Biochemist: The target is a DNA alkylation repair protein from Actinomycetota, possibly just one domain of it. Its sequence is: MTSDGNPFSRFRRALETGNPALVTAAALELPRIALDDALRICLVLRGEDAARYERAAVGWLGRFALEARGVTIDDLRRAADALDSLPGQPVEAMERLQRLCLAHGVG

The starting design is a minibinder of 74 residues: MKKKKIILSELPEEYKKNGTRAEKYYLLIKNIKKSIDFDEENPADRKLLEFLERLYESIKNSKDIDFKILGKSR

Predicted complex (target, then binder):
Amino acid sequence: MTSDGNPFSRFRRALETGNPALVTAAALELPRIALDDALRICLVLRGEDAARYERAAVGWLGRFALEARGVTIDDLRRAADALDSLPGQPVEAMERLQRLCLAHGVG
Amino acid sequence: MKKKKIILSELPEEYKKNGTRAEKYYLLIKNIKKSIDFDEENPADRKLLEFLERLYESIKNSKDIDFKILGKSR
Repeated sequence: MTSDGNPFSRFRRALETGNPALVTAAALELPRIALDDALRICLVLRGEDAARYERAAVGWLGRFALEARGVTIDDLRRAADALDSLPGQPVEAMERLQRLCLAHGVG
Repeated sequence: MKKKKIILSELPEEYKKNGTRAEKYYLLIKNIKKSIDFDEENPADRKLLEFLERLYESIKNSKDIDFKILGKSR
């Protein structure tokens, strides 16, 4: 009923802005963040300084490694390579990462 | 002589239910180091391991806002 107070609605709107500070603040209010939404946070952070992006990307990679089904180190290499390419090739990298998630039962 | 491929998400049963995030990432790092597919001479593998060790240290401290947000699992 009161959708303006809904933290998921605020988070989705923050994602649309592409503003790292707004996305971070909105994400803090969420009780859980799906792995796909965590990937979209990395996408928003791709323009920040390299150290911040790397920390976010590594955080996502750690979740993928523990949550996805049947992950080997080859899968981590593929995910890490895609995350390294995300700042320069965001559309292609997102598709590669989403395909990896689908292949390993997460999203 | 031949080492075994390791599924990184397979943790001992006692850690699946009761393990802290830090314990799970510690075991993940150990599984990577045990895997026959891990190659210490490969710069990409060393970088991956270094990144995961940094993640483990950050989780232990619980100070990085981005790690807190990204760690909000289902």

How does it sit?

Structural biologist: All structures and outcomes here come from computation, not from measurement. An early binder loop pairs its backbone with target Val71. The binder's second helix lies against target Leu66, its third forms salt bridges with target Arg77 and Asp84, and its fourth sets hydrophobic side chains against target Leu28, Ala38 and Gly59. Each step makes replacements in the template, the best binder so far.

Biochemist: Will the target be bound less tightly after changing phenylalanine 67 to tyrosine?

Structural biologist: No, more tightly, by prediction. Both rings rest against target Arg55 and Gly59 from the fourth helix, and binder Ile32 now reaches target Ile73. The hydroxyl has no evident partner, so the local contacts don't explain the gain. Tyr67 enters the template.

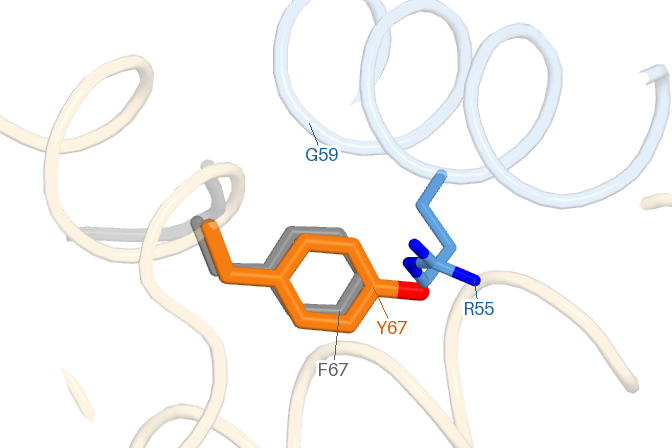
Phenylalanine 67 to tyrosine, with the old side chain gray, the new one orange, and target Arg55 and Gly59 blue. Each close-up shows one of several predicted models, with close polar atoms joined by dashes; a bond that most other predictions lack is treated as absent in the text.

Biochemist: True or false: isoleucine 7 to glutamate, with aspartate 66 to leucine, strengthens binding.

Structural biologist: False; predicted binding gets weaker, and the template stays. In the early loop, Glu7 still touches target Gly70. In the fourth helix, Leu66 lies against target Leu45 and Arg52 but gives up salt bridges to Arg52 and Arg55. Either replacement could be responsible.

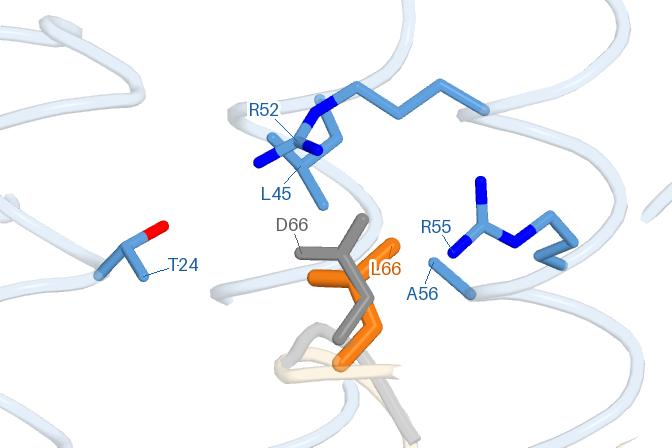
Aspartate 66 to leucine, near target Leu45, Arg52 and Arg55.

Biochemist: Say whether leucine 52 to lysine, with tyrosine 67 to glutamine, raises binding.

Structural biologist: It doesn't; it lowers predicted binding sharply, and the binder cannot be placed reliably. Leu52, in the third helix, only grazes the target in the template, so lysine may bury a charge, while glutamine removes the ring lying on target Arg55 and Gly59. Both are dropped.

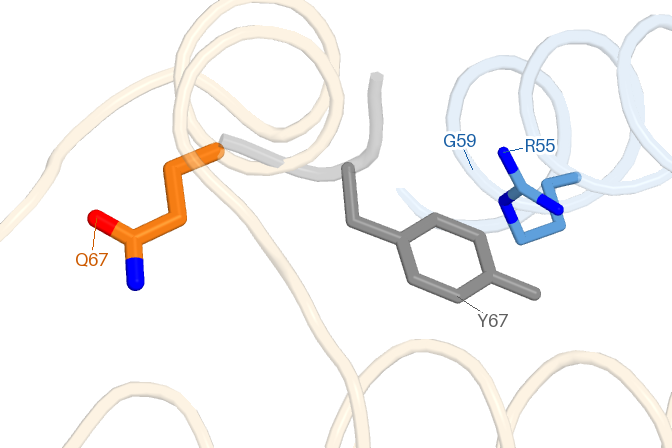
Tyrosine 67 to glutamine, with target Arg55 and Gly59.

Biochemist: Will the target be held less tightly after isoleucine 32 to tyrosine and aspartate 45 to tryptophan?

Structural biologist: Yes, far less tightly in the prediction, with no dependable pose, so neither stays. Tryptophan cannot keep the third helix's salt bridge to target Arg77, and tyrosine may crowd the spot where the second helix meets target Ile73.

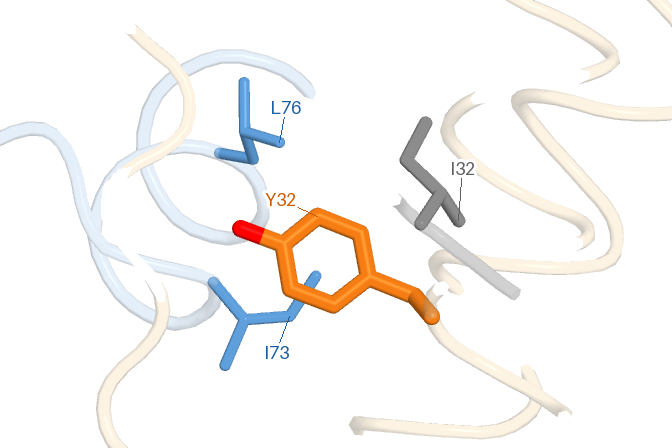
Isoleucine 32 to tyrosine, with target Ile73 and Leu76.

Biochemist: True or false: serine 9 to asparagine, with aspartate 66 to isoleucine, strengthens binding.

Structural biologist: True, predicted binding improves, and both join the template. Where serine simply touches target Leu66, the longer amide hydrogen-bonds to the backbone of target Ala65, Leu66 and Ala68, apparently capping that helix. Binder Ile66 trades salt bridges for packing against target Arg52, Arg55 and Ala56. The credit can't be divided.

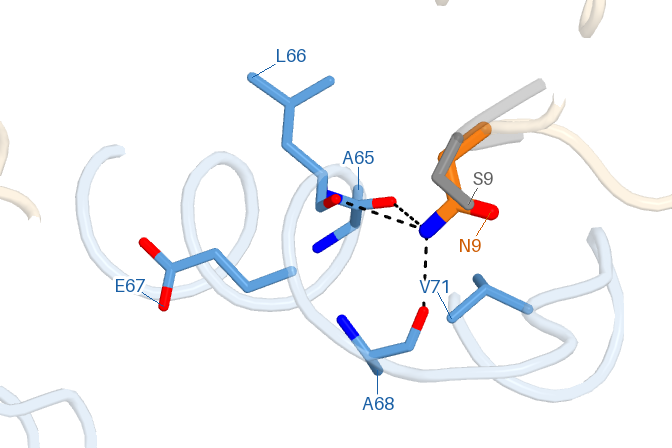
Serine 9 to asparagine, near target Ala65, Leu66 and Ala68.

Biochemist: Say whether aspartate 45 to glutamate raises binding.

Structural biologist: It doesn't; it lowers computed binding, so the binder keeps Asp45. The salt bridge to target Arg77 survives, but that arginine loses its hydrogen bond to the backbone of binder Asp37. The extra methylene may nudge the arginine out of a position serving both partners.

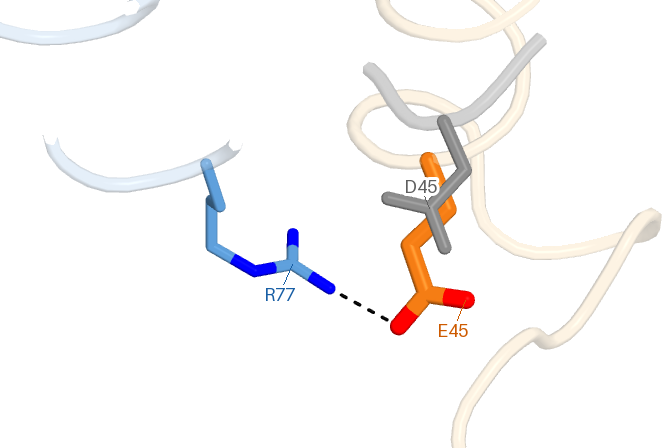
Aspartate 45 to glutamate, beside target Arg77.

Biochemist: Will the target be bound less tightly after lysine 5 to serine and leucine 70 to tyrosine?

Structural biologist: Yes, less tightly, as modelled, and both are discarded. Either loop residue at position 5 touches target Thr72. In the fourth helix, Tyr70 gains a hydrogen bond to target Ala38's backbone but loses the one from its own backbone to target Arg63. The ring may fit this hollow less well than leucine.

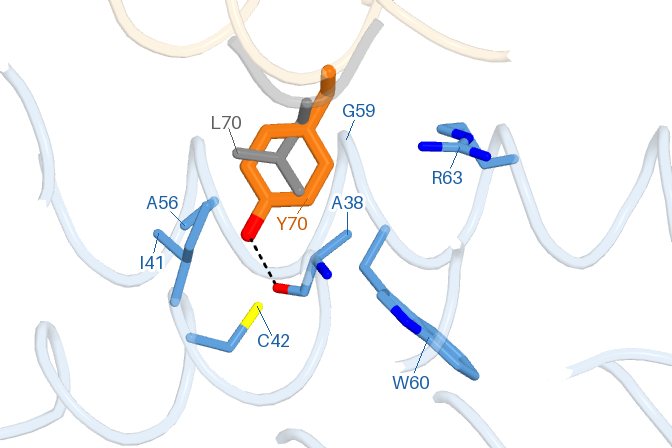
Leucine 70 to tyrosine, among target Ala38, Ala56, Trp60 and Arg63.

Biochemist: True or false: isoleucine 6 to leucine strengthens binding.

Structural biologist: False; predicted binding is essentially unchanged. Both isomers merely brush target Val71 and Thr72 from the early loop, so branching probably matters little here. The template keeps Ile6.

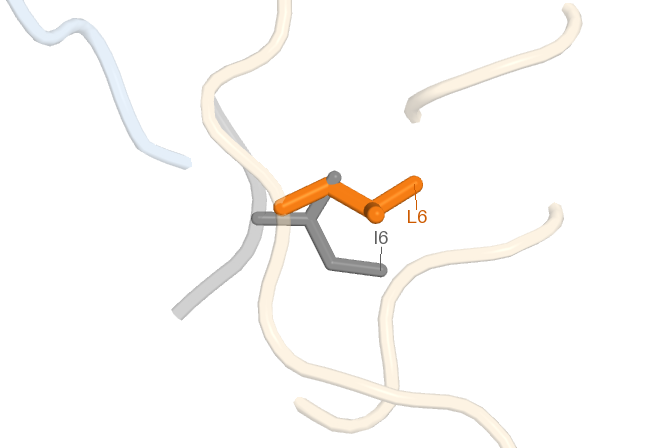
Isoleucine 6 to leucine, with no target residue close enough to draw.

Biochemist: Say whether isoleucine 66 to aspartate, with tyrosine 67 to phenylalanine, raises binding.

Structural biologist: It doesn't; this double reversion lowers predicted binding and is set aside. Binder Asp66 regains a salt bridge to target Arg52, but the two positions lose their packing against target Arg55, Ala56 and Val58. Covering this patch seems worth more than the charge pair.

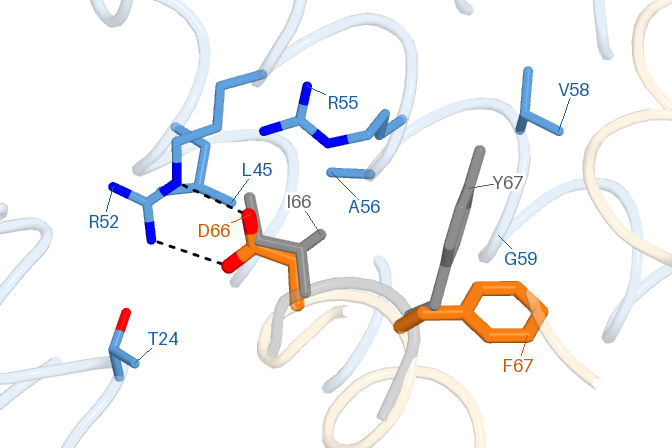
Isoleucine 66 to aspartate and tyrosine 67 to phenylalanine, near target Arg52, Arg55 and Gly59.

Biochemist: Will the target be bound less tightly after leucine 55 to isoleucine and tyrosine 67 to phenylalanine?

Structural biologist: No, about equally tightly by computation, so the template stands. In the third helix, Ile55 keeps target Val58 but loses Gly59, while binder Phe67 retains all the tyrosine's partners. That hints that position 66 contributes to the previous step's loss.

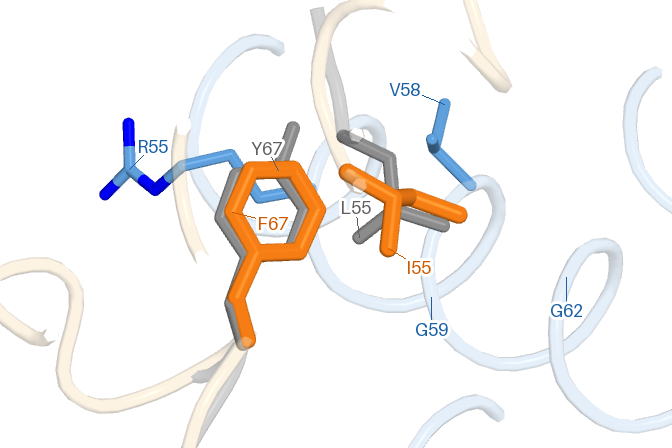
Leucine 55 to isoleucine and tyrosine 67 to phenylalanine, near target Arg55, Val58 and Gly59.

Biochemist: True or false: isoleucine 32 to valine, with glycine 71 to serine, strengthens binding.

Structural biologist: False; expected binding hardly moves, and neither is kept. The shorter valine draws back from target Ile73, but binder Phe38 picks up that contact, perhaps compensating. Binder position 71, in the tail loop, only skims target Arg63 either way.

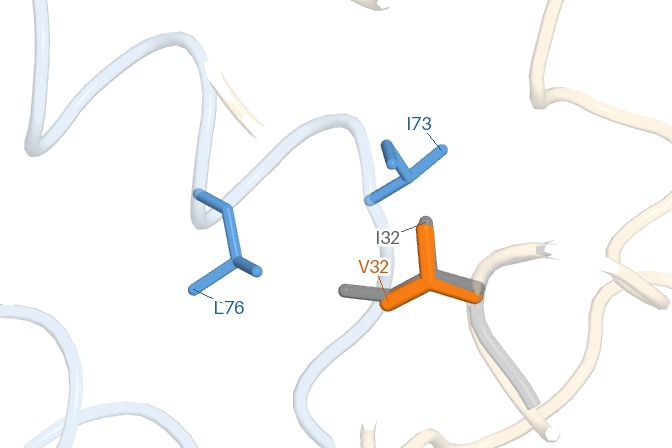
Isoleucine 32 to valine, near target Ile73 and Leu76.

Biochemist: Say whether leucine 8 to isoleucine raises binding.

Structural biologist: It does, in the prediction, and Ile8 enters the template. It keeps the backbone pairing with target Val71 and adds contact with target Ile73. Binder Asn9 shifts a hydrogen bond from target Leu66 to Val71. Beta-branched residues favor an extended backbone, which may suit this strand-like pairing.

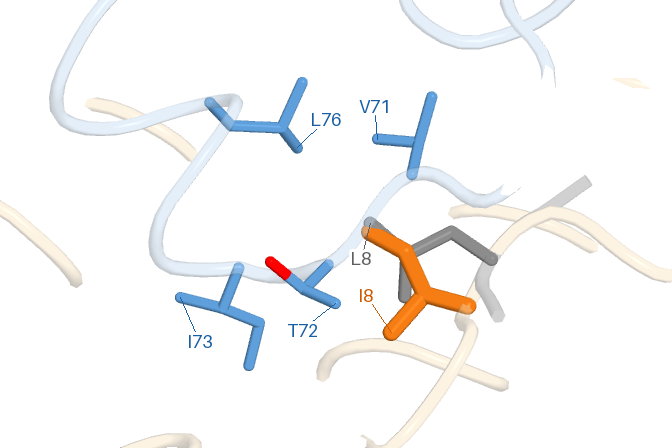
Leucine 8 to isoleucine, among target Val71, Thr72, Ile73 and Leu76.

Biochemist: Will the target be held less tightly after leucine 28 to methionine and aspartate 64 to glutamine?

Structural biologist: Yes, much less tightly, as computed, so both go. In the second helix, Met28 touches target Leu66 as well as Ala65. Just before the fourth helix, Gln64 reduces a salt bridge with target Arg55 to a hydrogen bond. Lost charge or methionine's flexibility could hurt, though the contacts hardly explain so large a fall.

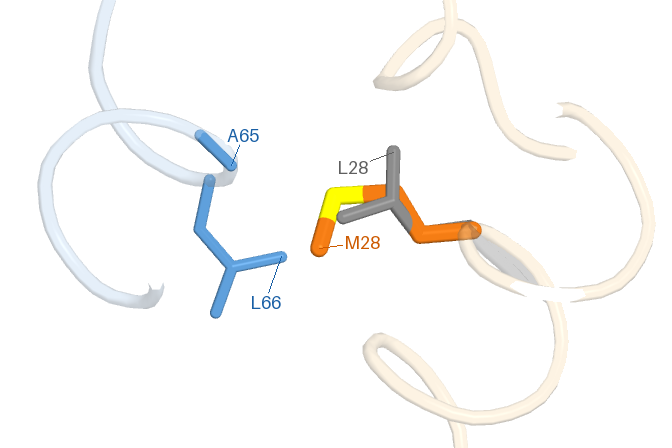
Leucine 28 to methionine, beside target Ala65 and Leu66.

Biochemist: True or false: aspartate 64 to proline, with lysine 72 to leucine, strengthens binding.

Structural biologist: False; predicted binding is about the same, and the template stays. Proline abandons the salt bridge to target Arg55. In the tail, leucine gives up lysine's hydrogen bonds to the backbone of target Leu28, Leu30 and Ile33, settling instead on target Gly59 and Arg63. Gains and losses may cancel.

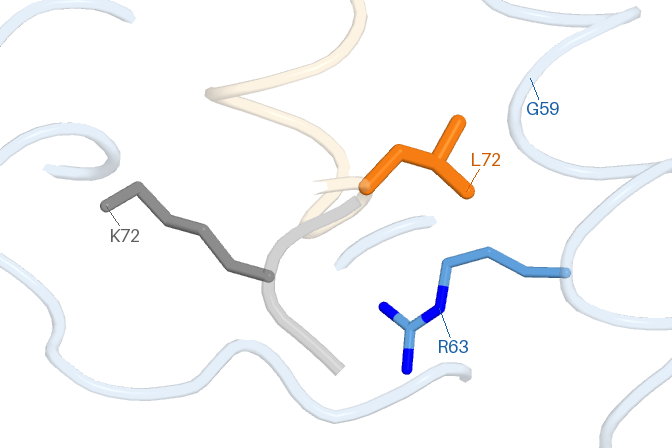
Lysine 72 to leucine, near target Gly59 and Arg63, with the old binder laid onto the new pose.

Biochemist: Say whether aspartate 37 to phenylalanine, with arginine 54 to tyrosine, raises binding.

Structural biologist: It doesn't; modelled binding drops steeply, and neither is retained. The binder's loop residue 37 keeps its backbone hydrogen bond to target Arg77, but the third helix loses its salt bridge to target Glu54. That loss may matter, as may a ring that finds no new packing.

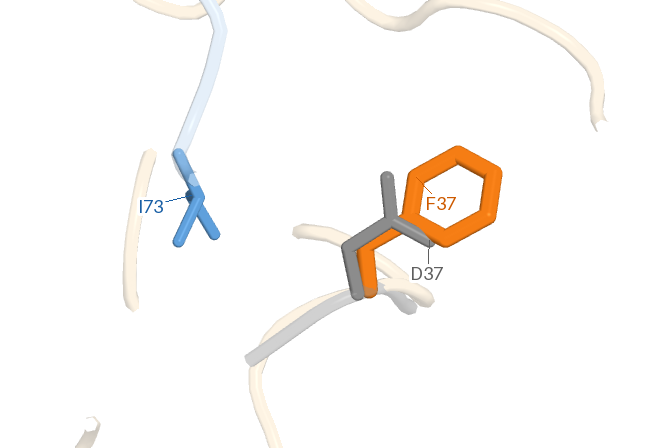
Aspartate 37 to phenylalanine, near target Ile73.

Biochemist: Will the target be bound less tightly after leucine 70 to aspartate?

Structural biologist: Yes, far less tightly, by prediction. Leucine nestles against target Ala38, Gly59 and Trp60, with its backbone bonded to target Arg63. Aspartate loses all of this and sits near the like charge of target Glu67. The site evidently prefers a hydrophobic side chain, and the template keeps Leu70.

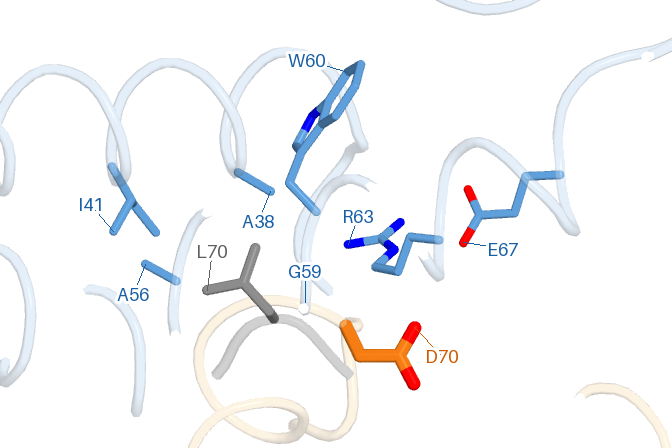
Leucine 70 to aspartate, with target Ala38, Trp60, Arg63 and Glu67.

Biochemist: True or false: leucine 48 to isoleucine, with lysine 72 to leucine, strengthens binding.

Structural biologist: True, computed binding improves, and both enter the template. In the third helix, Ile48 still meets target Leu76 and Arg77. Binder Leu72 again moves onto target Gly59 and Arg63, and binder Arg21 gains a salt bridge to target Glu67. Perhaps proline masks a benefit of this leucine in the earlier pairing, or perhaps the isoleucine helps; neither is tested alone.

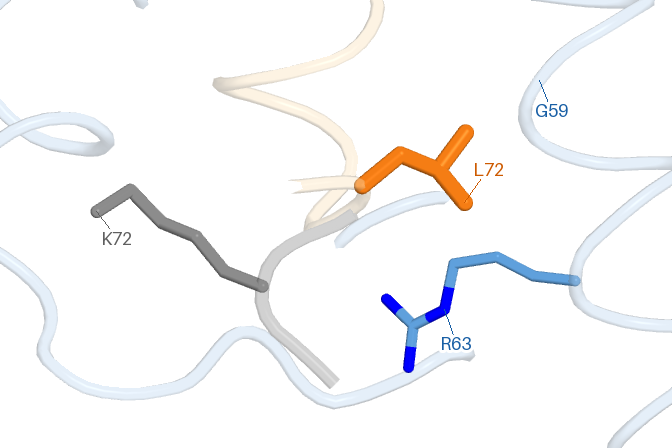
Lysine 72 to leucine, beside target Gly59 and Arg63, with the old binder overlaid on the new pose.

Biochemist: Say whether leucine 52 to phenylalanine, with lysine 68 to glutamate, raises binding.

Structural biologist: It doesn't; predicted binding is flat, so neither stays. The larger ring reaches target Leu61, Ala65 and Leu76, and the fourth helix's position 68 touches target Leu28 with either charge. However, binder Arg21 loses its salt bridge and binder Tyr25 a hydrogen bond, possibly offsetting the new packing.

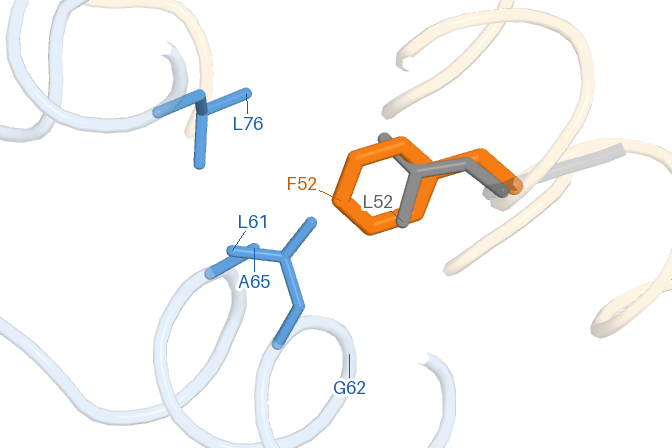
Leucine 52 to phenylalanine, among target Leu61, Ala65 and Leu76.

Biochemist: Will the target be bound less tightly after arginine 21 to histidine and tyrosine 25 to leucine?

Structural biologist: No, about equally tightly as modelled, and the template is unchanged. Both sit in the second helix. Histidine loses the salt bridge to target Glu67 but may ease repulsion from target Arg63. Leucine still covers target Leu66, though without tyrosine's hydrogen bonds to the backbone of target Gly62 and Arg63.

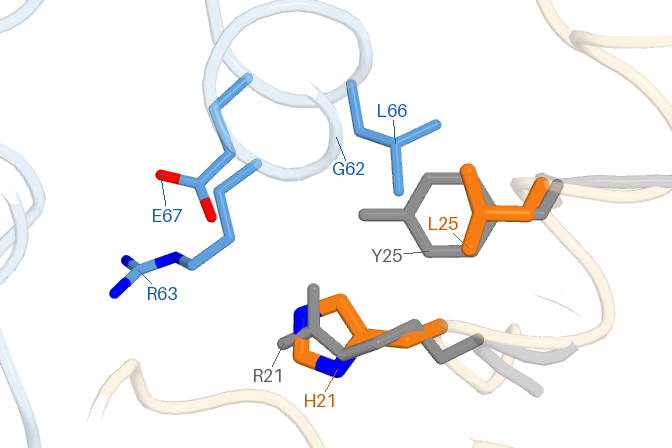
Arginine 21 to histidine and tyrosine 25 to leucine, near target Gly62, Arg63, Leu66 and Glu67.

Biochemist: Which design comes out best overall?

Structural biologist: The template carrying Ile8, Asn9, Ile48, Ile66, Tyr67 and Leu72. It is predicted to bind far better than the start, with a confidently modelled interface. Its sequence is: MKKKKIIINELPEEYKKNGTRAEKYYLLIKNIKKSIDFDEENPADRKILEFLERLYESIKNSKDIIYKILGLSR

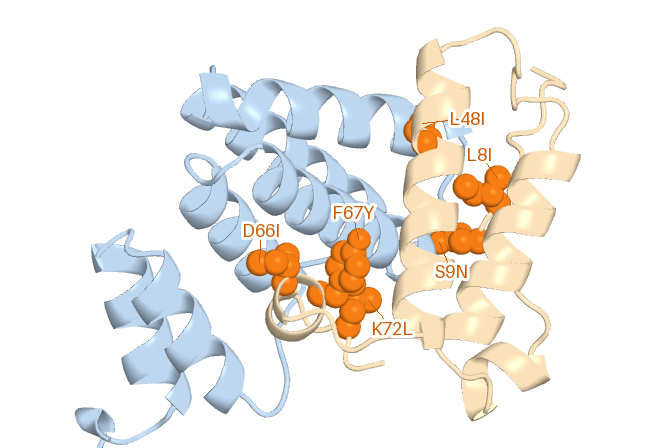
The final complex, with the target pale blue, the binder pale orange, and side chains that differ from the start as orange spheres.

Biochemist: What does this target want from a binder?

Structural biologist: The predictions favor hydrophobic cover along the target helix running from Arg55 to Leu66. On the binder, that means leucine at 70 and an aromatic ring at 67, where tyrosine wins when tested alone, although phenylalanine can be tolerated. Isoleucine at 48 and 66 and leucine at 72 belong to favored pairs, without individual proof. In the early loop, the predictions favor isoleucine at 8, paired with target Val71, and probably asparagine at 9 to satisfy the target's backbone.

Around that core, they favor keeping the short binder Asp45 against target Arg77, and possibly binder Arg54 against target Glu54. They argue against aspartate at binder position 70 and even glutamate at 45. Bulky aromatics at 32, 37, 45, 54 or 70, lysine at 52, methionine at 28 and glutamine at 64 or 67 are also suspect, though each appears only in a losing pair.